The target is a DUF7344 domain-containing protein from Halostella.

Target sequence: MSADSPNAEANGGGRLPDDVIAEVLASPRRRLLLAAVLPADDPVPVVDIARRIVAEERDRAPNRVSDEAVEEVKADVYATHLPKLTALRVVDFDSQIAGVEPAENAPEVRDRLGEK

Starting nanobody, numbered sequentially rather than by an antibody scheme: QVQLVESGGGSVQAGGSLRLSCAASGNISSLRIMGWFRQAPGKEREGVAALRTRDGTTYYADSVKGRFTVSLDNAKNTVYLQMNSLKPEDTALYYCAASLFGFGFSSNDPRLMLYWGQGTQVTVSA

A model of the two together, with the target as the first chain:
Amino acid sequence: MSADSPNAEANGGGRLPDDVIAEVLASPRRRLLLAAVLPADDPVPVVDIARRIVAEERDRAPNRVSDEAVEEVKADVYATHLPKLTALRVVDFDSQIAGVEPAENAPEVRDRLGEK
Amino acid sequence: QVQLVESGGGSVQAGGSLRLSCAASGNISSLRIMGWFRQAPGKEREGVAALRTRDGTTYYADSVKGRFTVSLDNAKNTVYLQMNSLKPEDTALYYCAASLFGFGFSSNDPRLMLYWGQGTQVTVSA
Repeated sequence: MSADSPNAEANGGGRLPDDVIAEVLASPRRRLLLAAVLPADDPVPVVDIARRIVAEERDRAPNRVSDEAVEEVKADVYATHLPKLTALRVVDFDSQIAGVEPAENAPEVRDRLGEK
Repeated sequence: QVQLVESGGGSVQAGGSLRLSCAASGNISSLRIMGWFRQAPGKEREGVAALRTRDGTTYYADSVKGRFTVSLDNAKNTVYLQMNSLKPEDTALYYCAASLFGFGFSSNDPRLMLYWGQGTQVTVSA
């Protein structure tokens, strides 16, 4: 009775194993990325996501963080976080606007974002 | 599951007072801002008051400064909005909301709020 079995449920997207969700949420930057993307009505540009992450990491208003710090986090989001999140169908990446939006497994992750 | 449940709304005459409560439950340890928004008919939802959980810093919209007080009871995981000297212009559906972002503590952008309550009506008659 493995929880990882493909099942007959349509859109088994609500079936990420708990340990996979825990790994997604182990990164503070992935938590902040998801916190920026999940409430938005439109895809959020990666540069805006990075700026919010820097702002939170530095406890500063987004307009008071350096462009250099934003570019560093933007590079990290592209190299480290987006590949994992897109592969797990937690987010989708829209290459036309370089934007990120929720995908089919986002609701499972949303429920746990408040955890430490 | 994070849940925010508002209570304390109602009808009051101008000059009166109400106290709203927002009980938070579920996986809430990482919430950085908790606060109150309101929406009157035909208007955009606007920020009213918020509290940064890290250090207790508060934000108030200019229209409510001196009249409203936001506070947090950590033991009950409940944020309150004490509303005094109410005016007919305060009539709105009041929402509790919470964010994982706490940067700048001056941010009261509803687009940053990850969790929302269902709202409680406040009606202030002349």

All structures and binding outcomes here come from computation, not from experiment.

The first design makes the swap R111N in the binder's CDR3, where the arginine only grazes target P39. In this variant, the predicted bond with the target is stronger than at the start. The asparagine packs against target A40, although binder N27 loses a hydrogen bond to target E115. A short side chain may settle more easily against this target loop. R111N is kept, and the design becomes the current lead.

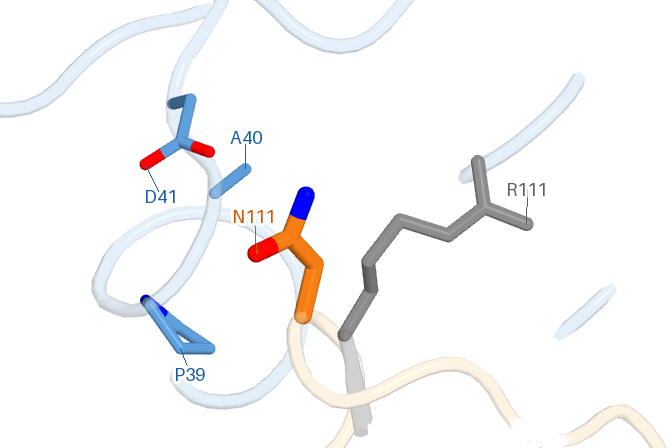
R111N beside target P39, A40 and D41, with the old side chain gray, the new one orange and target residues blue. The close-ups each come from a single predicted structure, whose polar contacts are dashed; the discussion ignores those that don't recur across predictions.

The swap F103L replaces a CDR3 ring that rests on target E56 and P62. Once it is made, the modelled interaction is undermined. The leucine lies against target A55 and R60 instead, which apparently does not repay the lost contacts in this pose. F103 stays.

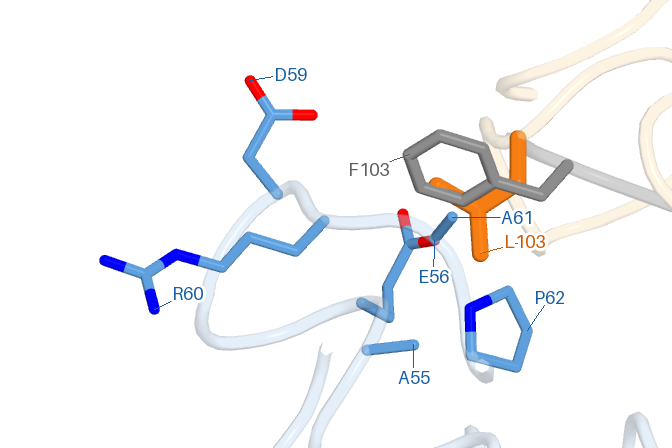
F103L among target A55, E56 and D59 through P62.

F105V and S106E together change two CDR3 residues that have no steady contact with the target. In this variant, the binder's predicted hold is stronger. Neither new residue makes steady contact either. Elsewhere, binder L114 gains packing on target R110, while binder R52 loses its salt bridge to target D59. The benefit may come indirectly through the loop's shape, and it cannot be assigned to one swap. Both enter the lead.

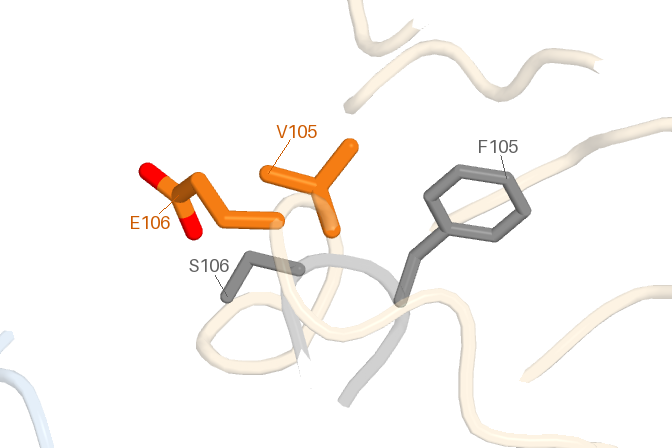
F105V and S106E, with no target residue close enough to draw.

The next design pairs L100F with E106G in CDR3. The leucine packs on target A35 and L113, while the glutamate has no steady partner. With both swaps in place, predicted binding falls sharply, and no reliable pose emerges. A ring may crowd the space between the two target helices, or glycine may loosen the loop. Neither swap is kept.

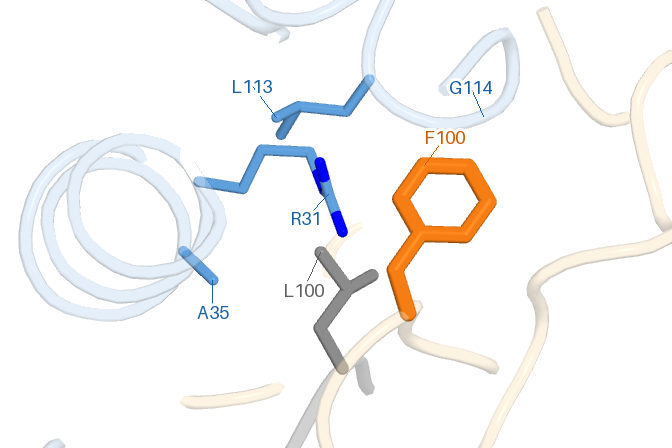
L100F near target R31, A35, L113 and G114.

L100V and F101R alter that same leucine and its neighbor, whose ring lies on target L32, A35, A36 and R52. Against the current lead, the computed outcome is strongly negative for binding, and the binder cannot be placed with confidence. Valine shortens one hydrophobic contact, while arginine brings charge to a largely nonpolar patch beside a target arginine. Either could be responsible, and both are dropped.

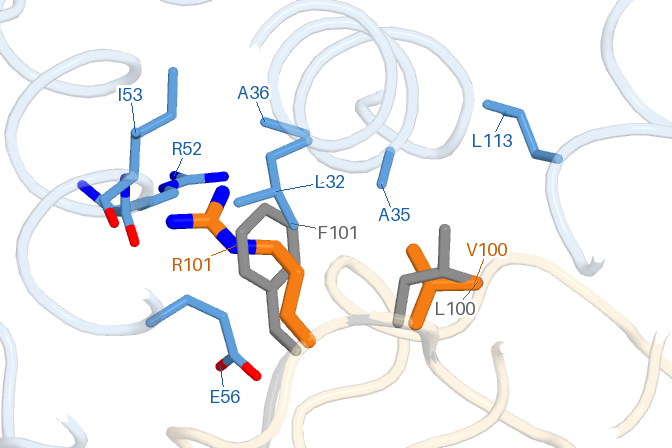
F101R and L100V overlaid on the lead's pose, near target L32, A35, A36, R52, I53, E56 and L113.

L100I, made alone, exchanges the leucine on target A35 and L113 for its isomer. Owing to this swap, the modelled complex weakens. Isoleucine touches target R31 and A35 but no longer L113. Binder L114 also loses its packing on target R110, though binder F103 gains some on target E56. Since size and hydrophobicity are essentially unchanged, shape is the likely cause: leucine branches farther from the backbone and can bridge both helices. L100 remains.

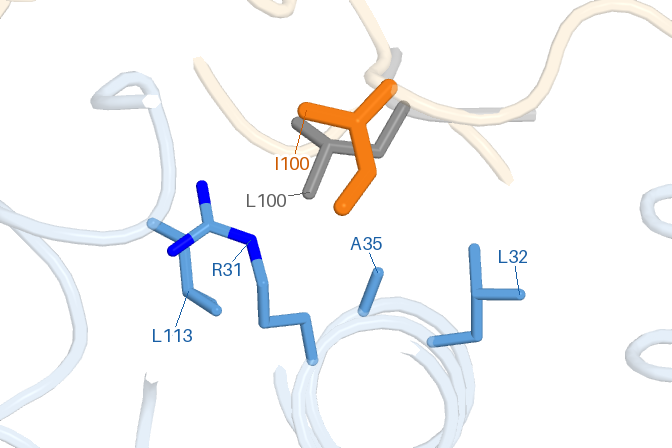
L100I beside target R31, L32, A35 and L113.

I33V in CDR1 comes with M113Y in CDR3. The isoleucine has no steady target contact, and the methionine only brushes target P39. In this variant, the predicted bond is stronger than in the current lead. The new residues touch the target no more than the old ones, but binder F103 rearranges. It gives up packing on target R52, A55 and P62, and gains backbone hydrogen bonds to target R52 and E56 along with packing on D59. The swaps may therefore help by reshaping CDR3, and both are carried forward.

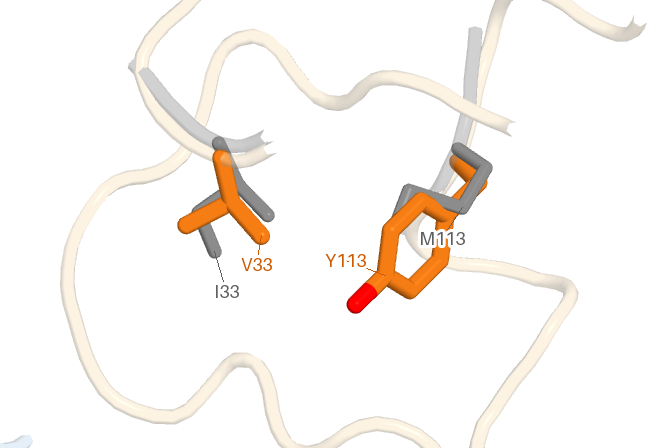
M113Y and I33V, with no target residue within drawing range.

L100H puts a histidine in place of the leucine that spans target A35 and L113. Once it is made, the predicted interaction is severely undermined, leaving no trustworthy pose. A flat, polar ring is probably a poor match for these aliphatic surfaces. The lead keeps its leucine.

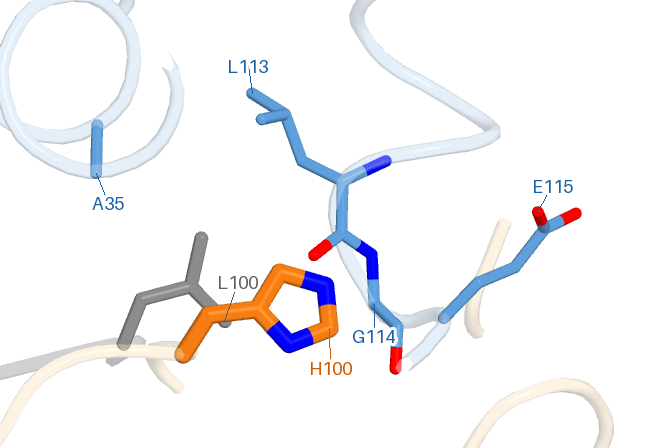
L100H overlaid on the lead's pose, near target A35, L113, G114 and E115.

G104S adds a side chain to a CDR3 glycine whose backbone hydrogen-bonds to target R52. In this variant, the binder's modelled hold is far weaker, and its position becomes uncertain. Even a serine may be too large here, or the loop may need backbone angles that only glycine adopts easily. G104 is retained.

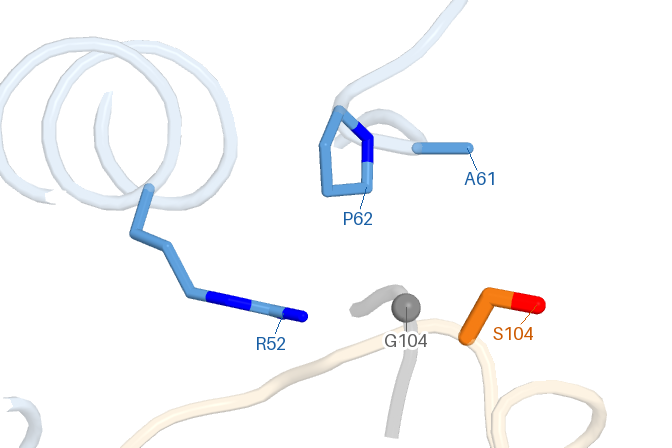
G104S overlaid on the lead's pose, near target R52, A61 and P62.

R32F replaces a CDR1 arginine that formed a salt bridge with target E56 in the starting design but only just reaches it in the current lead. With the swap in place, predicted binding falls steeply. The phenylalanine finds no steady partner. Positive charge near the acidic target E56 and D59 may matter even when direct contact is faint, so R32 stays.

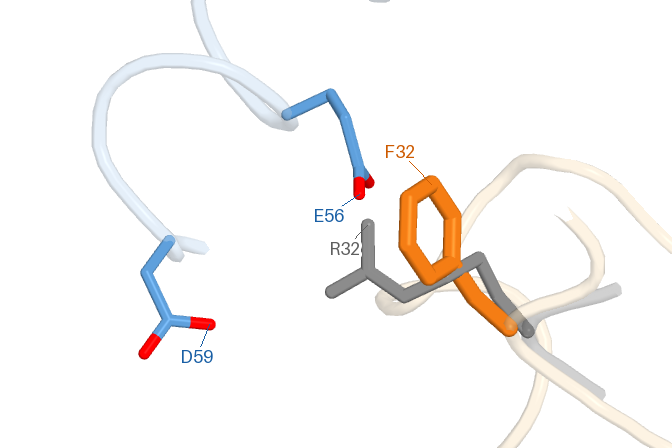
R32F near target E56 and D59.

S29Y changes a CDR1 serine that forms a backbone-to-backbone hydrogen bond with target G114. Compared with the current lead, the computed outcome is negative for binding. The tyrosine packs on target K116, but the backbone bond disappears, as does the packing of binder S30 on target G114. The added contact seems not to repay the disturbed pairing with the target's tail, and the swap is set aside.

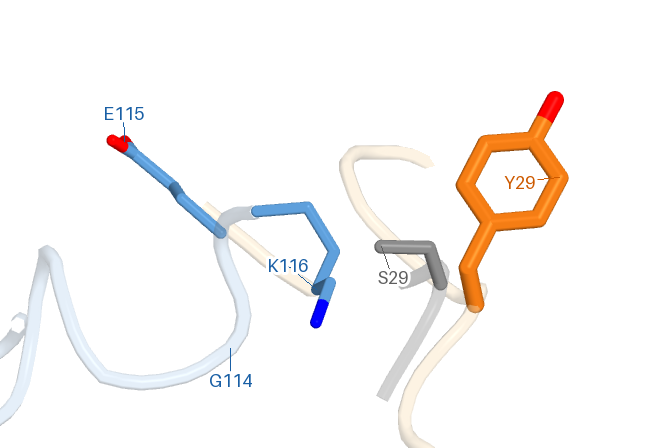
S29Y beside target G114, E115 and K116.

R54N in CDR2 is combined with F101I in CDR3. The arginine forms a salt bridge with target D59, and the ring covers target L32, A35, A36, R52 and E56. Owing to this pair, the predicted complex weakens greatly. The asparagine has no steady contact, and the isoleucine reaches only target A35 and A36. Binder L112 also comes off target R52, and binder L114 off target L113. The shrunken hydrophobic center is a plausible cause, though the lost salt bridge may contribute. The lead is unchanged.

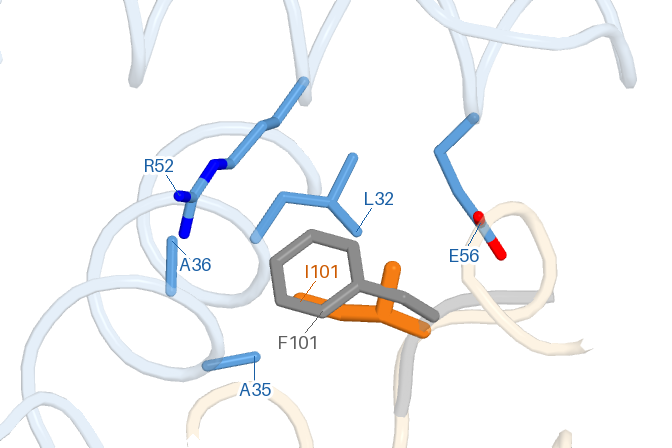
F101I among target L32, A35, A36, R52 and E56.

G104R and L114G alter two CDR3 positions. The glycine's backbone bonds to target R52, while the leucine packs on target L38, P39, R110 and L113 and makes a backbone hydrogen bond to R110. In this variant, the predicted bond is far weaker than in the current lead, with no convincing pose. One swap adds bulk and positive charge beside a target arginine, and the other strips away a broad hydrophobic contact. Either could account for the loss, and neither is kept.

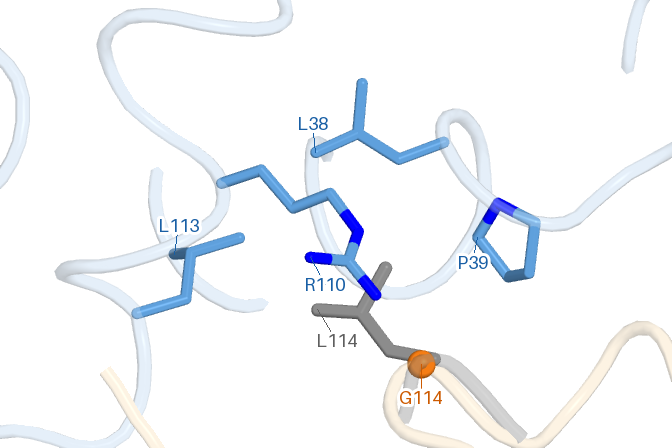
L114G overlaid on the lead's pose, near target L38, P39, R110 and L113.

L112D and L114T replace two CDR3 leucines, the first lying on target R52 and the second on the patch around target L38 and L113. Once they are made, the modelled interaction is badly undermined, and no dependable pose is found. Aspartate could in principle pair with the arginine, but both swaps sacrifice nonpolar surface, which probably counts for more. Both leucines stay.

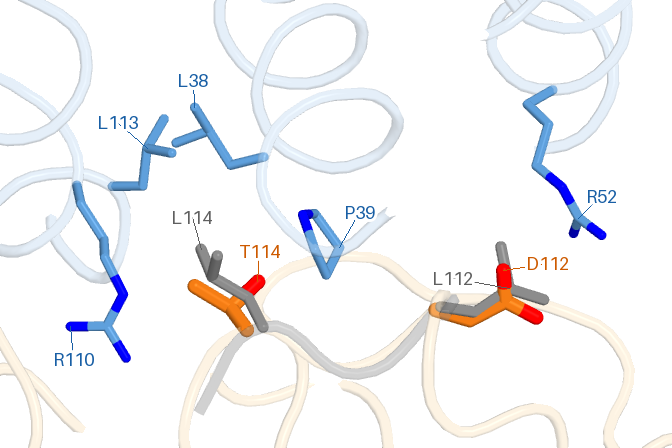
L114T and L112D overlaid on the lead's pose, near target L38, P39, R52, R110 and L113.

L100T and L112F change the binder leucine between target A35 and L113 and the one on target R52. In this variant, the binder's predicted hold is much weaker, and its placement is unresolved. A short, polar threonine would fit the pattern of unfavorable replacements at binder position 100, but the larger ring at 112 may also interfere. The pair is discarded.

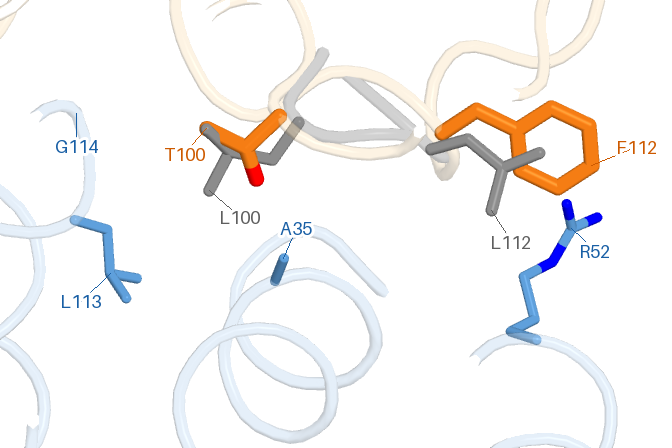
L100T and L112F overlaid on the lead's pose, near target A35, R52, L113 and G114.

Y113L replaces the binder tyrosine that lightly touches target P39. With it in place, predicted binding falls sharply. The leucine touches P39 just as lightly, but binder F103 loses its backbone bonds to target R52 and E56 and returns to packing on R52, A55 and P62. Binder F101 also loses contact with target E56. This largely undoes the rearrangement seen with I33V and M113Y, suggesting that tyrosine supports the loop in a way that methionine and leucine do not. Y113 is kept.

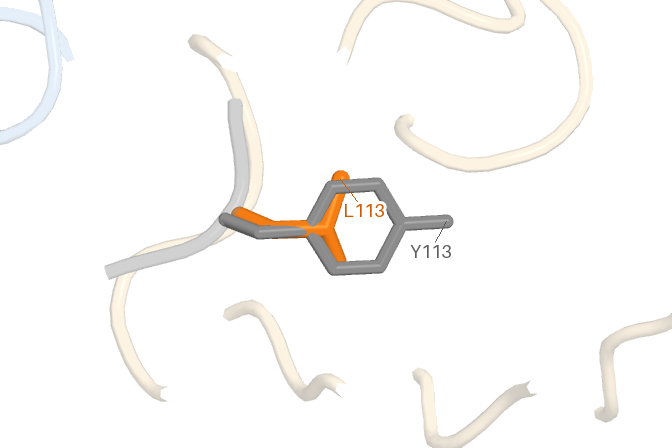
Y113L, with no target residue near enough to show.

S29F in CDR1 comes with R54Y in CDR2. The serine's backbone pairs with target G114, and the arginine bridges to target D59. Against the current lead, the computed outcome is positive for binding. Unlike the earlier tyrosine at 29, phenylalanine packs on target K116 while keeping the backbone bond. Binder Y54 has no steady contact, so this design does without that salt bridge. Binder N27 gains a hydrogen bond to the backbone of target D111, and binder Y115 loses one to that of G114. A better fit along the target's tail is a plausible explanation, but the two swaps are not tested apart. Both join the lead.

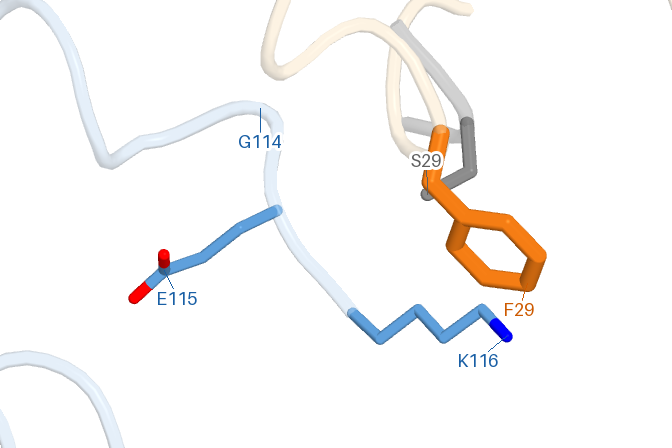
S29F beside target G114, E115 and K116.

F103V shrinks a binder residue that now packs on target E56, D59 and R60 and bonds through its backbone to R52 and E56. After this swap, the modelled complex stays about as strong as before. Valine preserves all these contacts, so the ring appears dispensable in this arrangement. The earlier leucine was tried before the loop shifted, which may explain its different result. With no clear gain, the lead keeps F103.

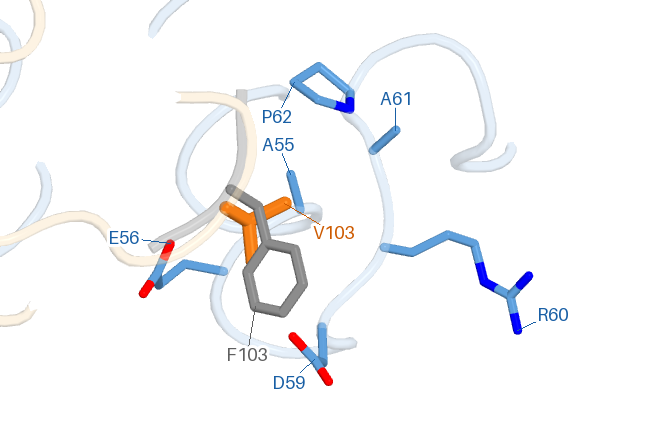
F103V among target A55, E56 and D59 through P62.

The best design overall carries S29F, I33V, R54Y, F105V, S106E, R111N and M113Y. It is predicted to bind far better than the starting nanobody, and its interface is modelled with confidence.

Final sequence: QVQLVESGGGSVQAGGSLRLSCAASGNIFSLRVMGWFRQAPGKEREGVAALRTYDGTTYYADSVKGRFTVSLDNAKNTVYLQMNSLKPEDTALYYCAASLFGFGVESNDPNLYLYWGQGTQVTVSA

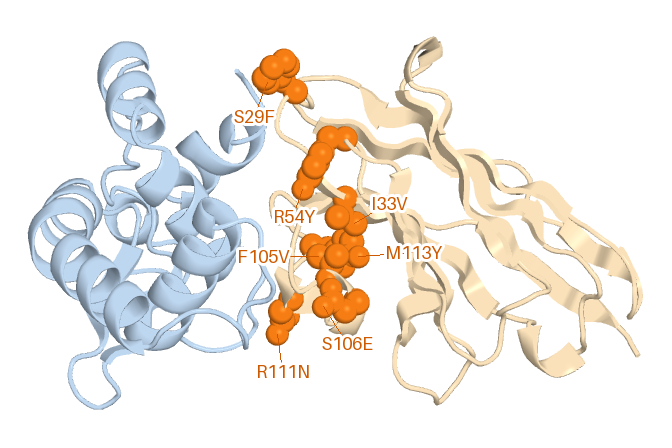
The whole final complex, with the target pale blue, the binder pale orange and the side chains that differ from the start as orange spheres.

For this target, the predictions favor a hydrophobic CDR3 center with closely matched shapes. Binder position 100 prefers leucine, bridging target A35 and L113, and even isoleucine fares worse. F101 covers target L32, A35, A36 and R52, L112 rests on target R52, and L114 fills the patch at target L38, P39, R110 and L113. The evidence for these three comes only from paired swaps, but it argues against making them smaller or more polar.

Around this center, the predictions favor backbone hydrogen bonds from binder G102 and F103 to the target's R52–E56 helix, and from binder positions 29 and 30 to target G114. Position 103 accepts phenylalanine or valine in the final arrangement, while 104 is best left as glycine and 113 as a supporting tyrosine. A short asparagine suits 111, and phenylalanine at 29 can add packing on target K116. Binder R32, which forms a salt bridge with target E56 in the final model, is worth keeping, whereas the salt bridges to target D59 appear expendable. Swaps that disturb the backbone pairing or the shape of CDR3 are best avoided, even at positions that scarcely touch the target.